The target is a zinc finger protein from Saccharopolyspora.

Target sequence: MHPFHWVPADGQRHASCDQRPKGGYRSGQRVTTLCGRGVPAEAGDVAWLWETCGDCNVHAHRMAAAPLPR

Starting antibody Fv, with the heavy and light chains each numbered sequentially: VH: EVQLVESGGGLVQPGGSLRLSCAASGFTISTALMHWVRQAPGKGLEWVASIWADDGTTSYADSVKGRFTISADTSKNTAYLQMNSLRAEDTAVYYCARIYLSYDRSSGYSTHTLFSYWGQGTLVTVSS VL: DIQMTQSPSSLSASVGDRVTITCRASQSISSYLAWYQQKPGKAPKLLIYSASSLQSGVPSRFSGSRSGTDFTLTISSLQPEDFATYYCQQYLSRLFTFGQGTKVEIK

Predicted complex (target, then binder):
């Protein structure tokens, strides 16, 4: 179990540890990414055709590889 | 240069299984959105499945849900399609594709460009 | 599920002819529509995206247009290399659907 989620924002799929909004993100809602950016989310289905932010990918896989707390 | 090379096609009996491979070069699939699209002989194109290779998030066409599994091995830069419970109607050329949207900021405007890269295809024939 | 109805299913034309192919979407897809060319034994090649944007390296005789849910591919003066099958594809989401294709044959 890892503490991040994927969110399309500003032309890429980013990872974030923000609390996921109930009902999902609205377009334009700011999200803080694992790559250290504040970027606007995009809610439309077409945004899921964006590819993954490379820096977020590195950080997310590092987090996923960490041992879970007891 | 982006290249996608499919392999693993062949003749199989109904109810059988095959695993297709898509070896990618010219880019790393670790952050890519990858697809399988098939074309039955003399027929049109049908999207089959998609995956983000980094976390294995997938989507499937209704015609293959529960029977086909798309996967990726980023260490081998390769996507796969595991096909189980094959039927005659699964007979097709199977294409691996990378189809995605990107921002183009180089011109001073934010625009969405579609990129669409395809392999040569591999034939799967399901016949008794 | 978004259905793409493409017409005609085939046509015969001569070099130099103006050719028009249409696709209708079963619901709004905005301008998220691509046109592909496919020759026998080859993968589809992208010609047009966003309904009317010409892909790099594609000759200017190809053009696309949109009116609501109706989309048109036009070849202004058909060349010998244009005899192929053409497909539209909606990409409103990852759940792609394609038109059934239009085969353009030499008259």
């Amino acid at each position: 179990m890892h503490p991040f989620h994927w969110v399309p924002a500003d032309g890429q799929r980013h990872a974030s540890c923000d609390q996921r909004p109930k009902g999902g993100y609205r377009s334009g809602q700011r999200v803080t990414t694992l790559c250290g950016r504040g970027v606007p989310a995009e809610a439309g289905d077409v945004a899921w055709l964006w590819e993954t932010c490379g820096d977020c990918n590195v950080h997310a896989h590092r987090m996923a590889a960490a041992p879970l707390p007891r | 240069e982006v290249q996608l090379v499919e392999s693993g096609g062949g003749l199989v009996q109904p109810g059988g299984s095959l695993r297709l491979s898509c070896a990618a070069s010219g880019f790393t699939i670790s952050t890519a959105l990858m697809h399988w699209v098939r074309q039955a002989p003399g027929k049109g194109l049908e999207w089959v499945a998609s995956i983000w290779a980094d976390d294995g998030t997938t989507s499937y066409a209704d015609s293959v849900k529960g029977r086909f599994t798309i996967s990726a091995d980023t260490s081998k830069n390769t996507a796969y399609l595991q096909m189980n419970s094959l039927r005659a109607e699964d007979t097709a050329v199977y294409y691996c594709a990378r189809i995605y949207l990107s921002y183009d900021r180089s011109s001073g405007y934010s625009t969405h460009t579609l990129f669409s890269y395809w392999g040569q295809g591999t034939l799967v024939t399901v016949s008794s | 599920d978004i259905q793409m109805t493409q017409s005609p299913s085939s046509l015969s034309a001569s070099v130099g002819d103006r050719v028009t192919i249409t696709c209708r979407a079963s619901q709004s897809i905005s301008s998220y529509l691509a046109w592909y060319q496919q020759k026998p034994g080859k993968a589809p090649k992208l010609l047009i995206y966003s309904a009317s944007s010409l892909q790099s390296g594609v000759p200017s005789r190809f053009s696309g247009s949109r009116s609501g849910t109706d989309f048109t591919l036009t070849i202004s003066s058909l060349q010998p290399e244009d005899f192929a099958t053409y497909y539209c594809q909606q990409y409103l989401s990852r759940l792609f659907t394609f038109g059934q294709g239009t085969k353009v044959e030499i008259k």

Every effect reported here rests on a computed assessment of a predicted interface, so neither structures nor outcomes are measured.

Heavy L33Q with heavy L101V, compared with the starting design, leaves a large predicted advantage with the start. Both original leucines rest against target Leu49. Glutamine brings a polar amide to that nonpolar contact and valine shortens the reach, so poorer burial of Leu49 is a plausible cause. The variant cannot be placed reliably on the target, however, and its contacts are unknown. The start remains the best design so far, and each variant is built on it until one does better.

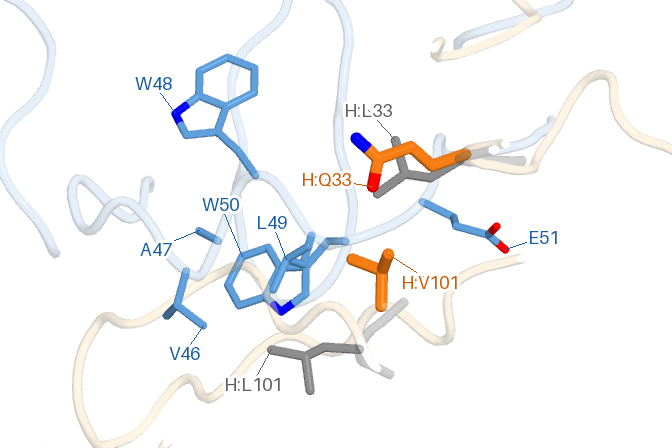
Heavy L101V and L33Q are laid onto the earlier pose beside target Val46 to Glu51, with old side chains gray, new ones orange and target residues blue. Dashes in these pictures mark polar contacts in a single prediction; the description keeps to bonds found in a majority of the models.

With heavy A32P and heavy L101D, predicted binding weakens. Heavy residue 32 only grazes the target as either alanine or proline. Heavy Asp101 keeps the backbone hydrogen bond to target Leu49 and adds one to Glu51, but it sets a charge against Leu49 and Trp50, where shedding water is probably costly. The binder also shifts, losing contacts that include the backbone bond between light Leu92 and target Val46.

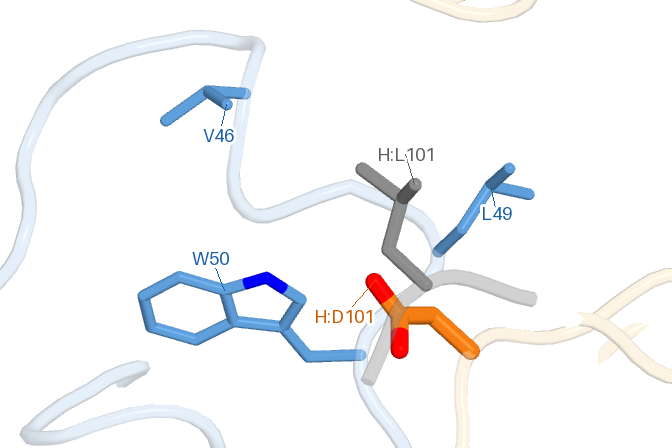
Heavy L101D is shown with target Val46, Leu49 and Trp50.

The variant carrying heavy W52Y and heavy Y100R, set against the best design so far, is predicted to be a roughly equivalent binder. Heavy Tyr52 preserves the tryptophan's packing against target Arg13 and Trp48 and adds hydrogen bonds to the backbone of Trp48 and Trp50. Heavy Arg100 still lies against target Glu51 and now forms a salt bridge with it. The new polar interactions may only repay the cost of removing those groups from water.

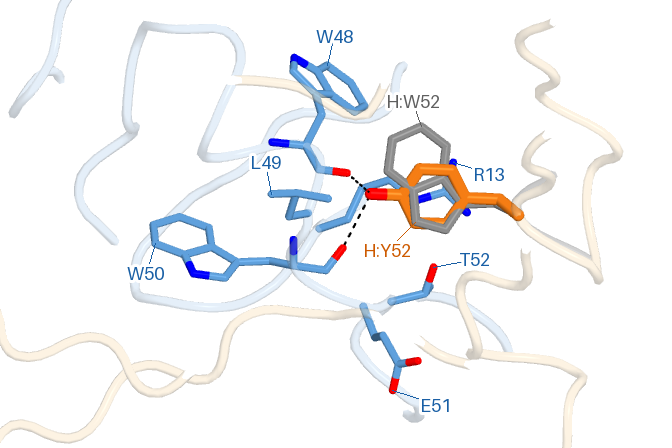
Heavy W52Y is shown with target Arg13 and Trp48 to Thr52.

Heavy S30L with heavy R98T, versus the best design so far, gives a near tie in predicted binding. Heavy residue 30 stays at the fringe, brushing target Asn57 and, as leucine, His61. Heavy Thr98 gives up the arginine's salt bridge to target Glu51, while heavy Trp52 gains contact with target Leu49. That bridge appears dispensable, unless the other changes mask its loss.

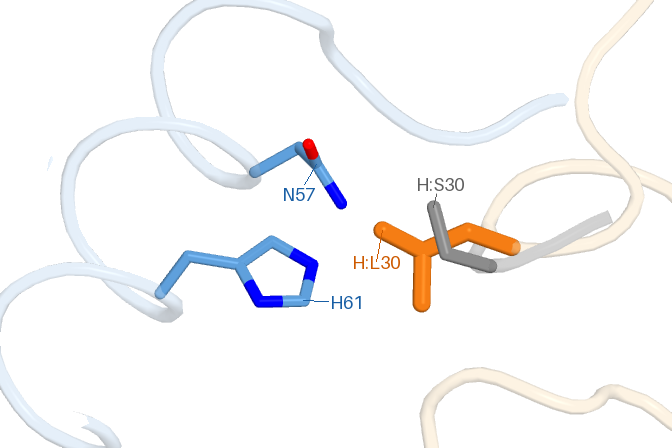
Heavy S30L appears near target Asn57 and His61, with the old binder laid onto the new pose.

With heavy A32H and heavy L101Y, modelled binding weakens sharply. Both edits introduce rings, one replacing an alanine at the edge of target Glu51 and the other a leucine fitted against target Leu49. Crowding is a reasonable guess, but the modelled complex is too uncertain to show it.

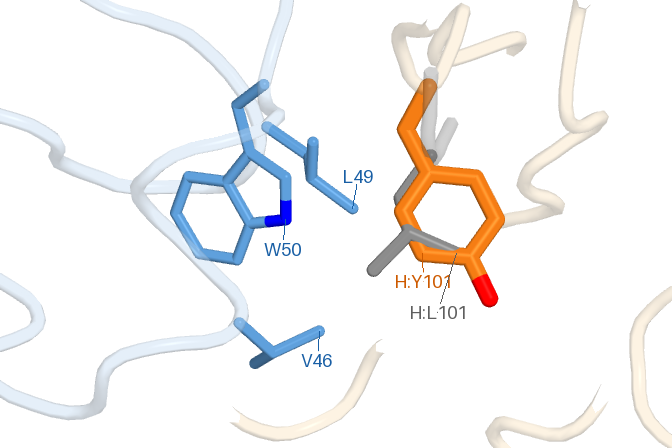
Heavy L101Y is shown with target Val46, Leu49 and Trp50.

The variant with heavy A32S and heavy H112Y is predicted to be a weaker binder than the best design so far. Heavy His112 both touches target Trp50 and hydrogen bonds to it, whereas tyrosine retains only the packing, perhaps because its hydroxyl lies too far out. Heavy Ser32 makes no consistent contact, and light Arg94 leaves target Leu49. The missing bond may contribute, though the two edits cannot be separated.

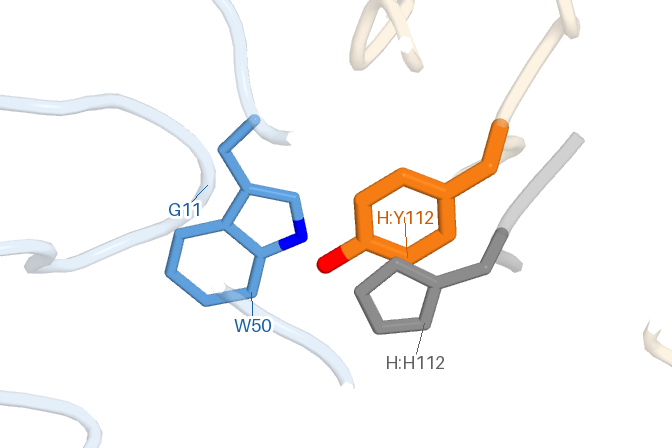
Heavy H112Y is shown with target Gly11 and Trp50.

Light S93N with light R94S, versus the best design so far, puts the variant at a large predicted disadvantage. Light Ser93 has only glancing contact with target Asp45 and Leu49, but light Arg94 lies along target Trp48 and Leu49. Arginine offers a long packing surface as well as a charge, and serine probably cannot replace it. No dependable arrangement emerges for the variant to confirm this.

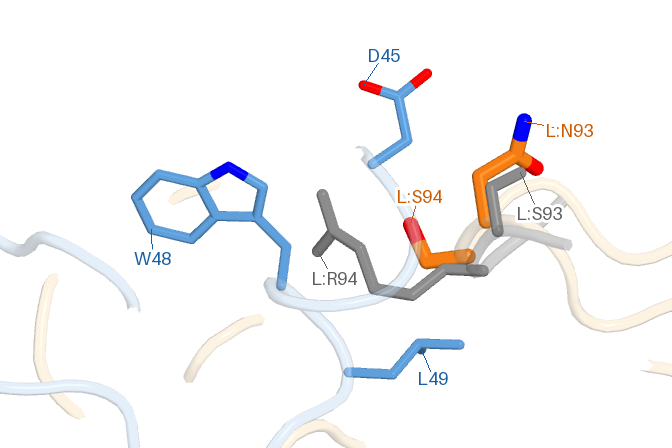
Light R94S and S93N are shown with target Asp45, Trp48 and Leu49.

With heavy L33F and heavy D54P, computed binding weakens. Heavy Asp54 forms a salt bridge to target Arg13, a hydrogen bond to Thr52 and, through its backbone, another to His61. Proline, which has neither a carboxylate nor a backbone NH, trades these for packing against target Trp6, and heavy Asp55 also loses its bridge to Arg13. Heavy Phe33 meets target Trp48 instead of Leu49 and drops the backbone bond to Glu51. The contacts gained seem insufficient to replace this polar network.

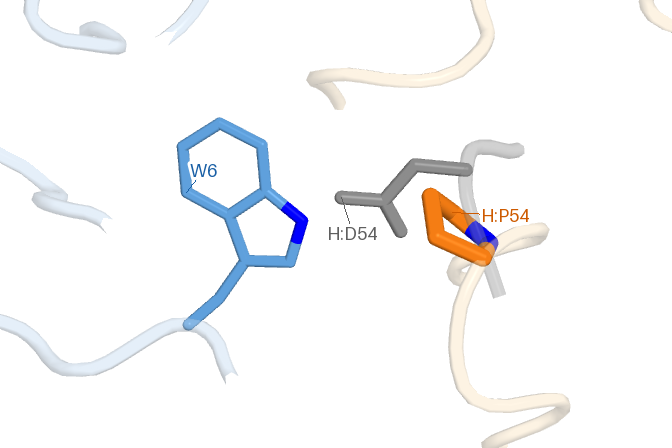
Heavy D54P appears beside target Trp6, with the old binder laid onto the new pose.

The variant with heavy D54Y and light S93Y is expected to bind about as well as the best design so far. Heavy Tyr54 gives up the aspartate's interactions but lies against target Trp6 and His61 and hydrogen bonds to the backbone of Ala60. Light Tyr93 makes fuller contact with target Asp45, while light Leu92 loses its bond to target Val46 and light Arg94 leaves target Leu49. Gains and losses apparently balance, suggesting that a charge at heavy position 54 is replaceable.

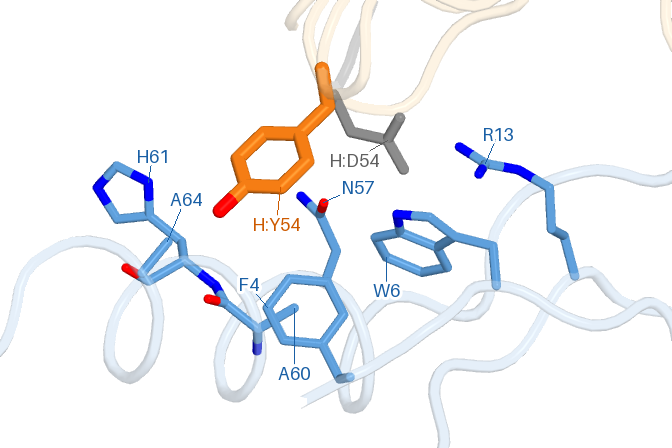
Heavy D54Y is shown among target residues including Trp6, Arg13, Ala60 and His61.

Heavy D54L with heavy H112L leaves the predicted advantage with the best design so far. Each leucine finds a tryptophan, heavy Leu54 touching target Trp6 and heavy Leu112 touching target Trp50, but the polar bonds at both positions disappear. Nonpolar contact alone seems a poor substitute, even with a new salt bridge from light Arg94 to target Asp45.

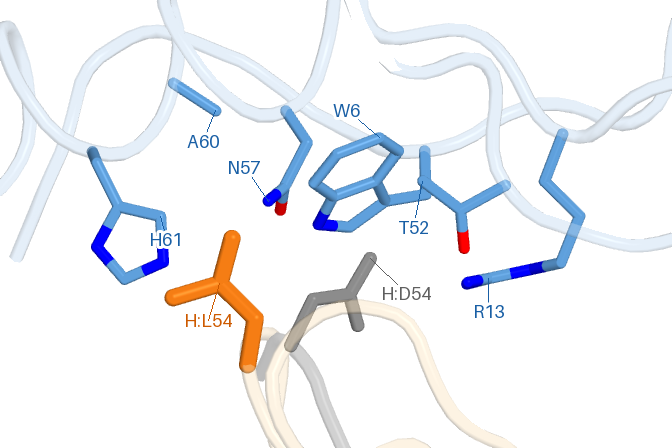
Heavy D54L is shown among target residues including Trp6, Arg13, Thr52 and His61.

With heavy L33S and heavy W52Y, predicted binding declines. Heavy Ser33 scarcely reaches target Leu49 and lacks the backbone bond to Glu51, while heavy Tyr52 keeps target Arg13 but loses Trp48. Since W52Y is tolerated alongside heavy Y100R, suspicion falls on the loss of nonpolar bulk at heavy position 33, although neither variant tests an edit alone.

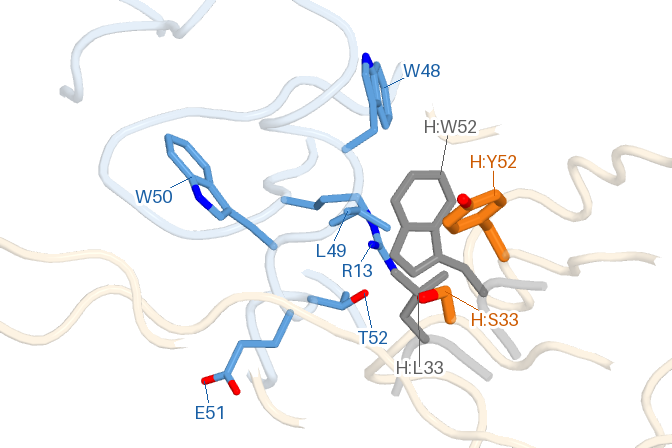
Heavy W52Y and L33S are shown with target Arg13 and Trp48 to Thr52.

The variant with heavy L101F and light F96V, set against the best design so far, is a much weaker binder in the prediction. Heavy Leu101 and light Phe96 meet target Leu49 from different chains. Enlarging one and shrinking the other probably distorts their shared pocket, even though both stay hydrophobic. The variant's placement is too uncertain to supply new contacts.

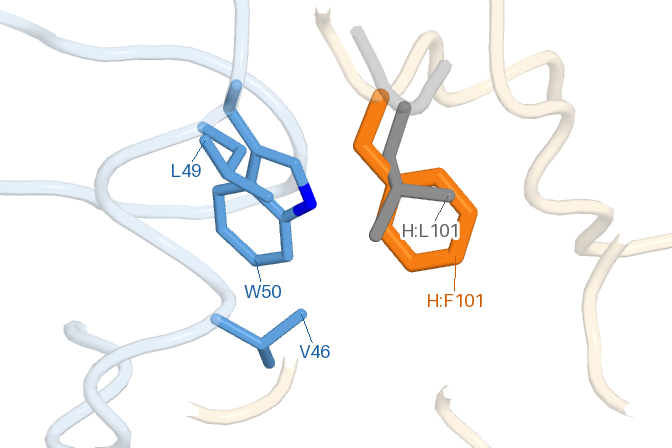
Heavy L101F is shown with target Val46, Leu49 and Trp50.

Heavy Y100H with light Y91M, versus the best design so far, comes out behind in predicted binding. Heavy His100 still touches target Glu51, and light Met91 still touches target Leu49, so the edited residues' contacts do not explain the result. Nearby rearrangement may matter: heavy Leu33 and light Arg94 both leave target Leu49, although heavy Trp52 now reaches it.

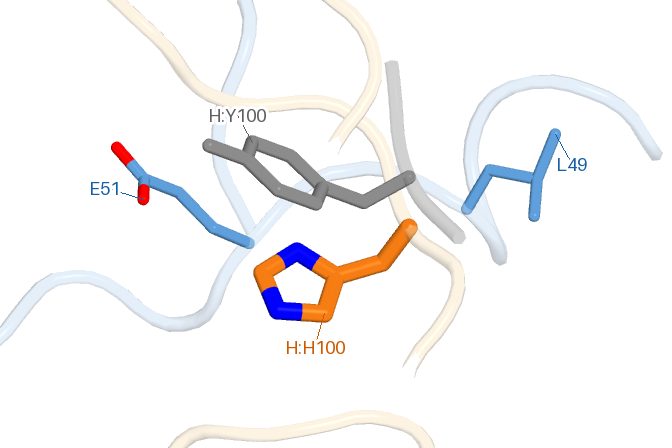
Heavy Y100H is shown with target Leu49 and Glu51.

With light Y91H and light F96Y, modelled binding weakens. Both original rings press against target Leu49. Light Tyr96 keeps that contact, but the smaller light His91 only skims target Val46 and Leu49. A looser, more polar enclosure would be expected to suit a leucine less well.

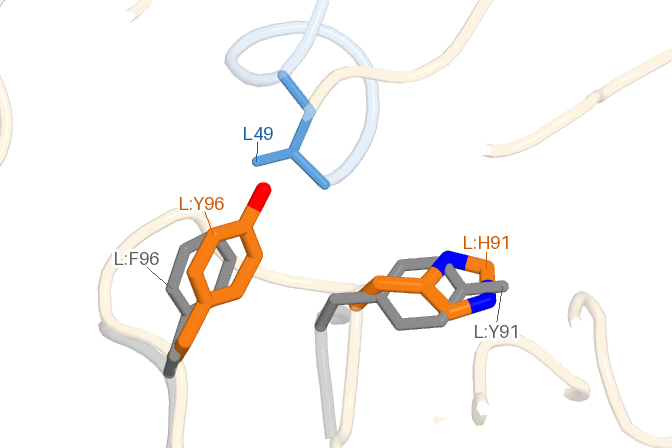
Light Y91H and F96Y are shown with target Leu49.

The variant with heavy H112Y and light R94P is predicted to bind far more weakly than the best design so far, and it has no trustworthy modelled position. The edits replace the histidine bonded to target Trp50 and the arginine covering target Trp48 and Leu49. H112Y accompanies a smaller decline when paired with heavy A32S, and both variants that replace light Arg94 fall steeply, which points toward the arginine as important.

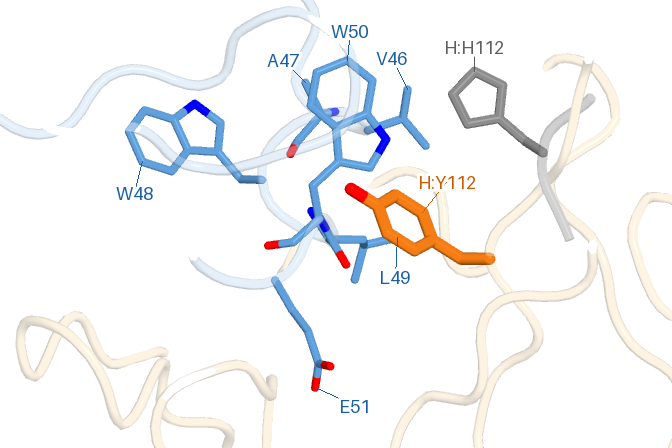
Heavy H112Y appears with target Val46 to Glu51, with the variant laid onto the earlier pose.

Heavy Y103K with light Y32N leaves a wide predicted advantage with the best design so far. Heavy Tyr103 spreads over target Asp10, Gly11 and Trp50, and light Tyr32 covers target Val46. Lysine could in principle pair with Asp10, but losing two broad aromatic surfaces may outweigh any such attraction. The new contacts cannot be assigned with confidence.

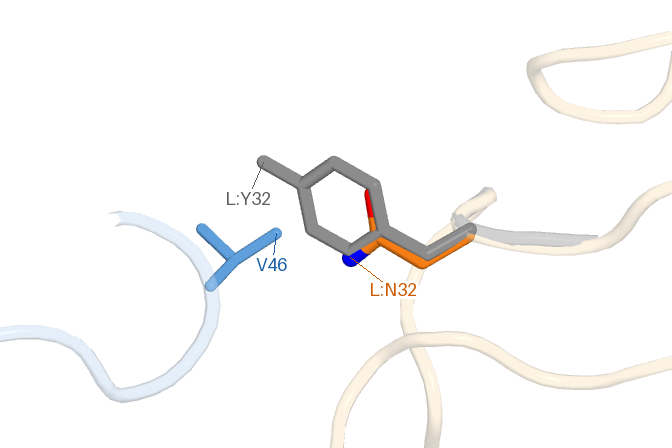
Light Y32N appears beside target Val46, with the variant laid onto the earlier pose.

With heavy L33I and heavy W52H, predicted binding improves. Heavy Ile33 keeps the backbone bond to target Glu51 and packs against Trp48 and Glu51 in place of Leu49. Heavy His52 stays against target Arg13 and exchanges packing on Trp48 for a hydrogen bond to its backbone. The backbones of light Tyr91 and Ser93 also gain bonds to target Trp48, and heavy Ser30 gains one to target Asn57, while light Leu92 and Arg94 release target Val46 and Leu49, respectively. A smaller ring paired with a reshaped hydrophobic side chain may let Trp48 settle better between the chains. Both edits are carried forward into the new best design so far.

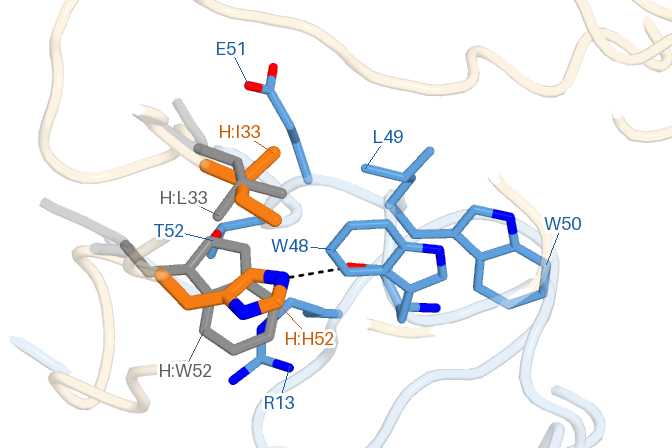
Heavy W52H and L33I are shown with target Arg13 and Trp48 to Thr52.

The variant adding heavy D54S and heavy T57S, set against that updated design, is a stronger predicted binder. Heavy Ser54 replaces the salt bridge to target Arg13 with a hydrogen bond, keeps the contacts with Trp6 and Thr52, and bonds through its backbone to His61. Heavy Thr57 only brushes target Arg13, whereas Ser57 lies against target Trp48, as heavy His52 and Ser59 now do. Light Arg94 gains a salt bridge to target Asp45, though some hydrogen bonds lapse, including that from light Tyr91 to target Trp48. The smaller side chains may together let this heavy loop close around Trp48, and both edits are kept.

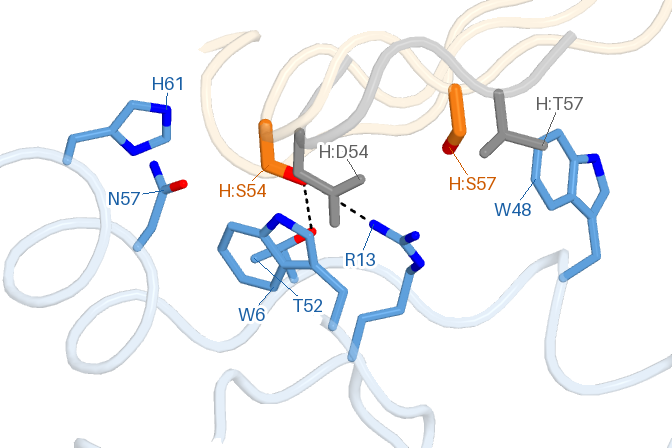
Heavy D54S and T57S are shown with target Trp6, Arg13, Trp48, Thr52, Asn57 and His61.

The best design overall combines heavy L33I, W52H, D54S and T57S. Its interface is modelled with confidence, and it is predicted to bind far better than the start.

Final sequence: VH: EVQLVESGGGLVQPGGSLRLSCAASGFTISTAIMHWVRQAPGKGLEWVASIHASDGSTSYADSVKGRFTISADTSKNTAYLQMNSLRAEDTAVYYCARIYLSYDRSSGYSTHTLFSYWGQGTLVTVSS VL: DIQMTQSPSSLSASVGDRVTITCRASQSISSYLAWYQQKPGKAPKLLIYSASSLQSGVPSRFSGSRSGTDFTLTISSLQPEDFATYYCQQYLSRLFTFGQGTKVEIK

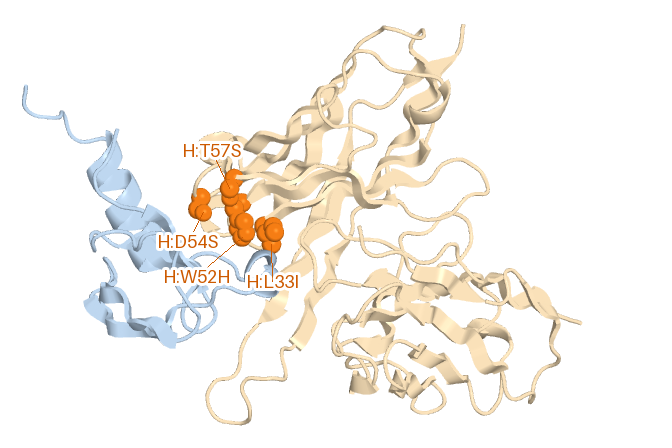
The whole final complex is shown with the target pale blue, the binder pale orange and the side chains that differ from the start as orange spheres.

The predictions favor a binder that encloses target Trp48 and Leu49 with both chains. Around Leu49, they favor leucine at heavy 101, with its backbone hydrogen bond, and the aromatic rings of light Tyr91 and Phe96. Around Trp48, they favor isoleucine at heavy 33 together with histidine at heavy 52, a small serine at heavy 57, and the long arginine at light 94, which also reaches target Asp45.

Beyond this core, the favored design offers a small hydrogen-bonding side chain at heavy 54 to target Arg13 and Thr52, while heavy Asp55 supplies the negative charge. It keeps heavy His112 bonded to target Trp50, heavy Tyr103 over target Asp10 and Gly11, and light Tyr32 over target Val46. Salt bridges to target Glu51 seem less decisive, since variants that add or remove one come out about level.

The predictions discourage shorter, charged or aromatic replacements at heavy 101, polar or aromatic ones at heavy 33, and leucine or proline at heavy 54, as well as giving up light Arg94, heavy His112 or the aromatic cover on the target. Because the edits come in pairs, these preferences are best supported for the combinations tested.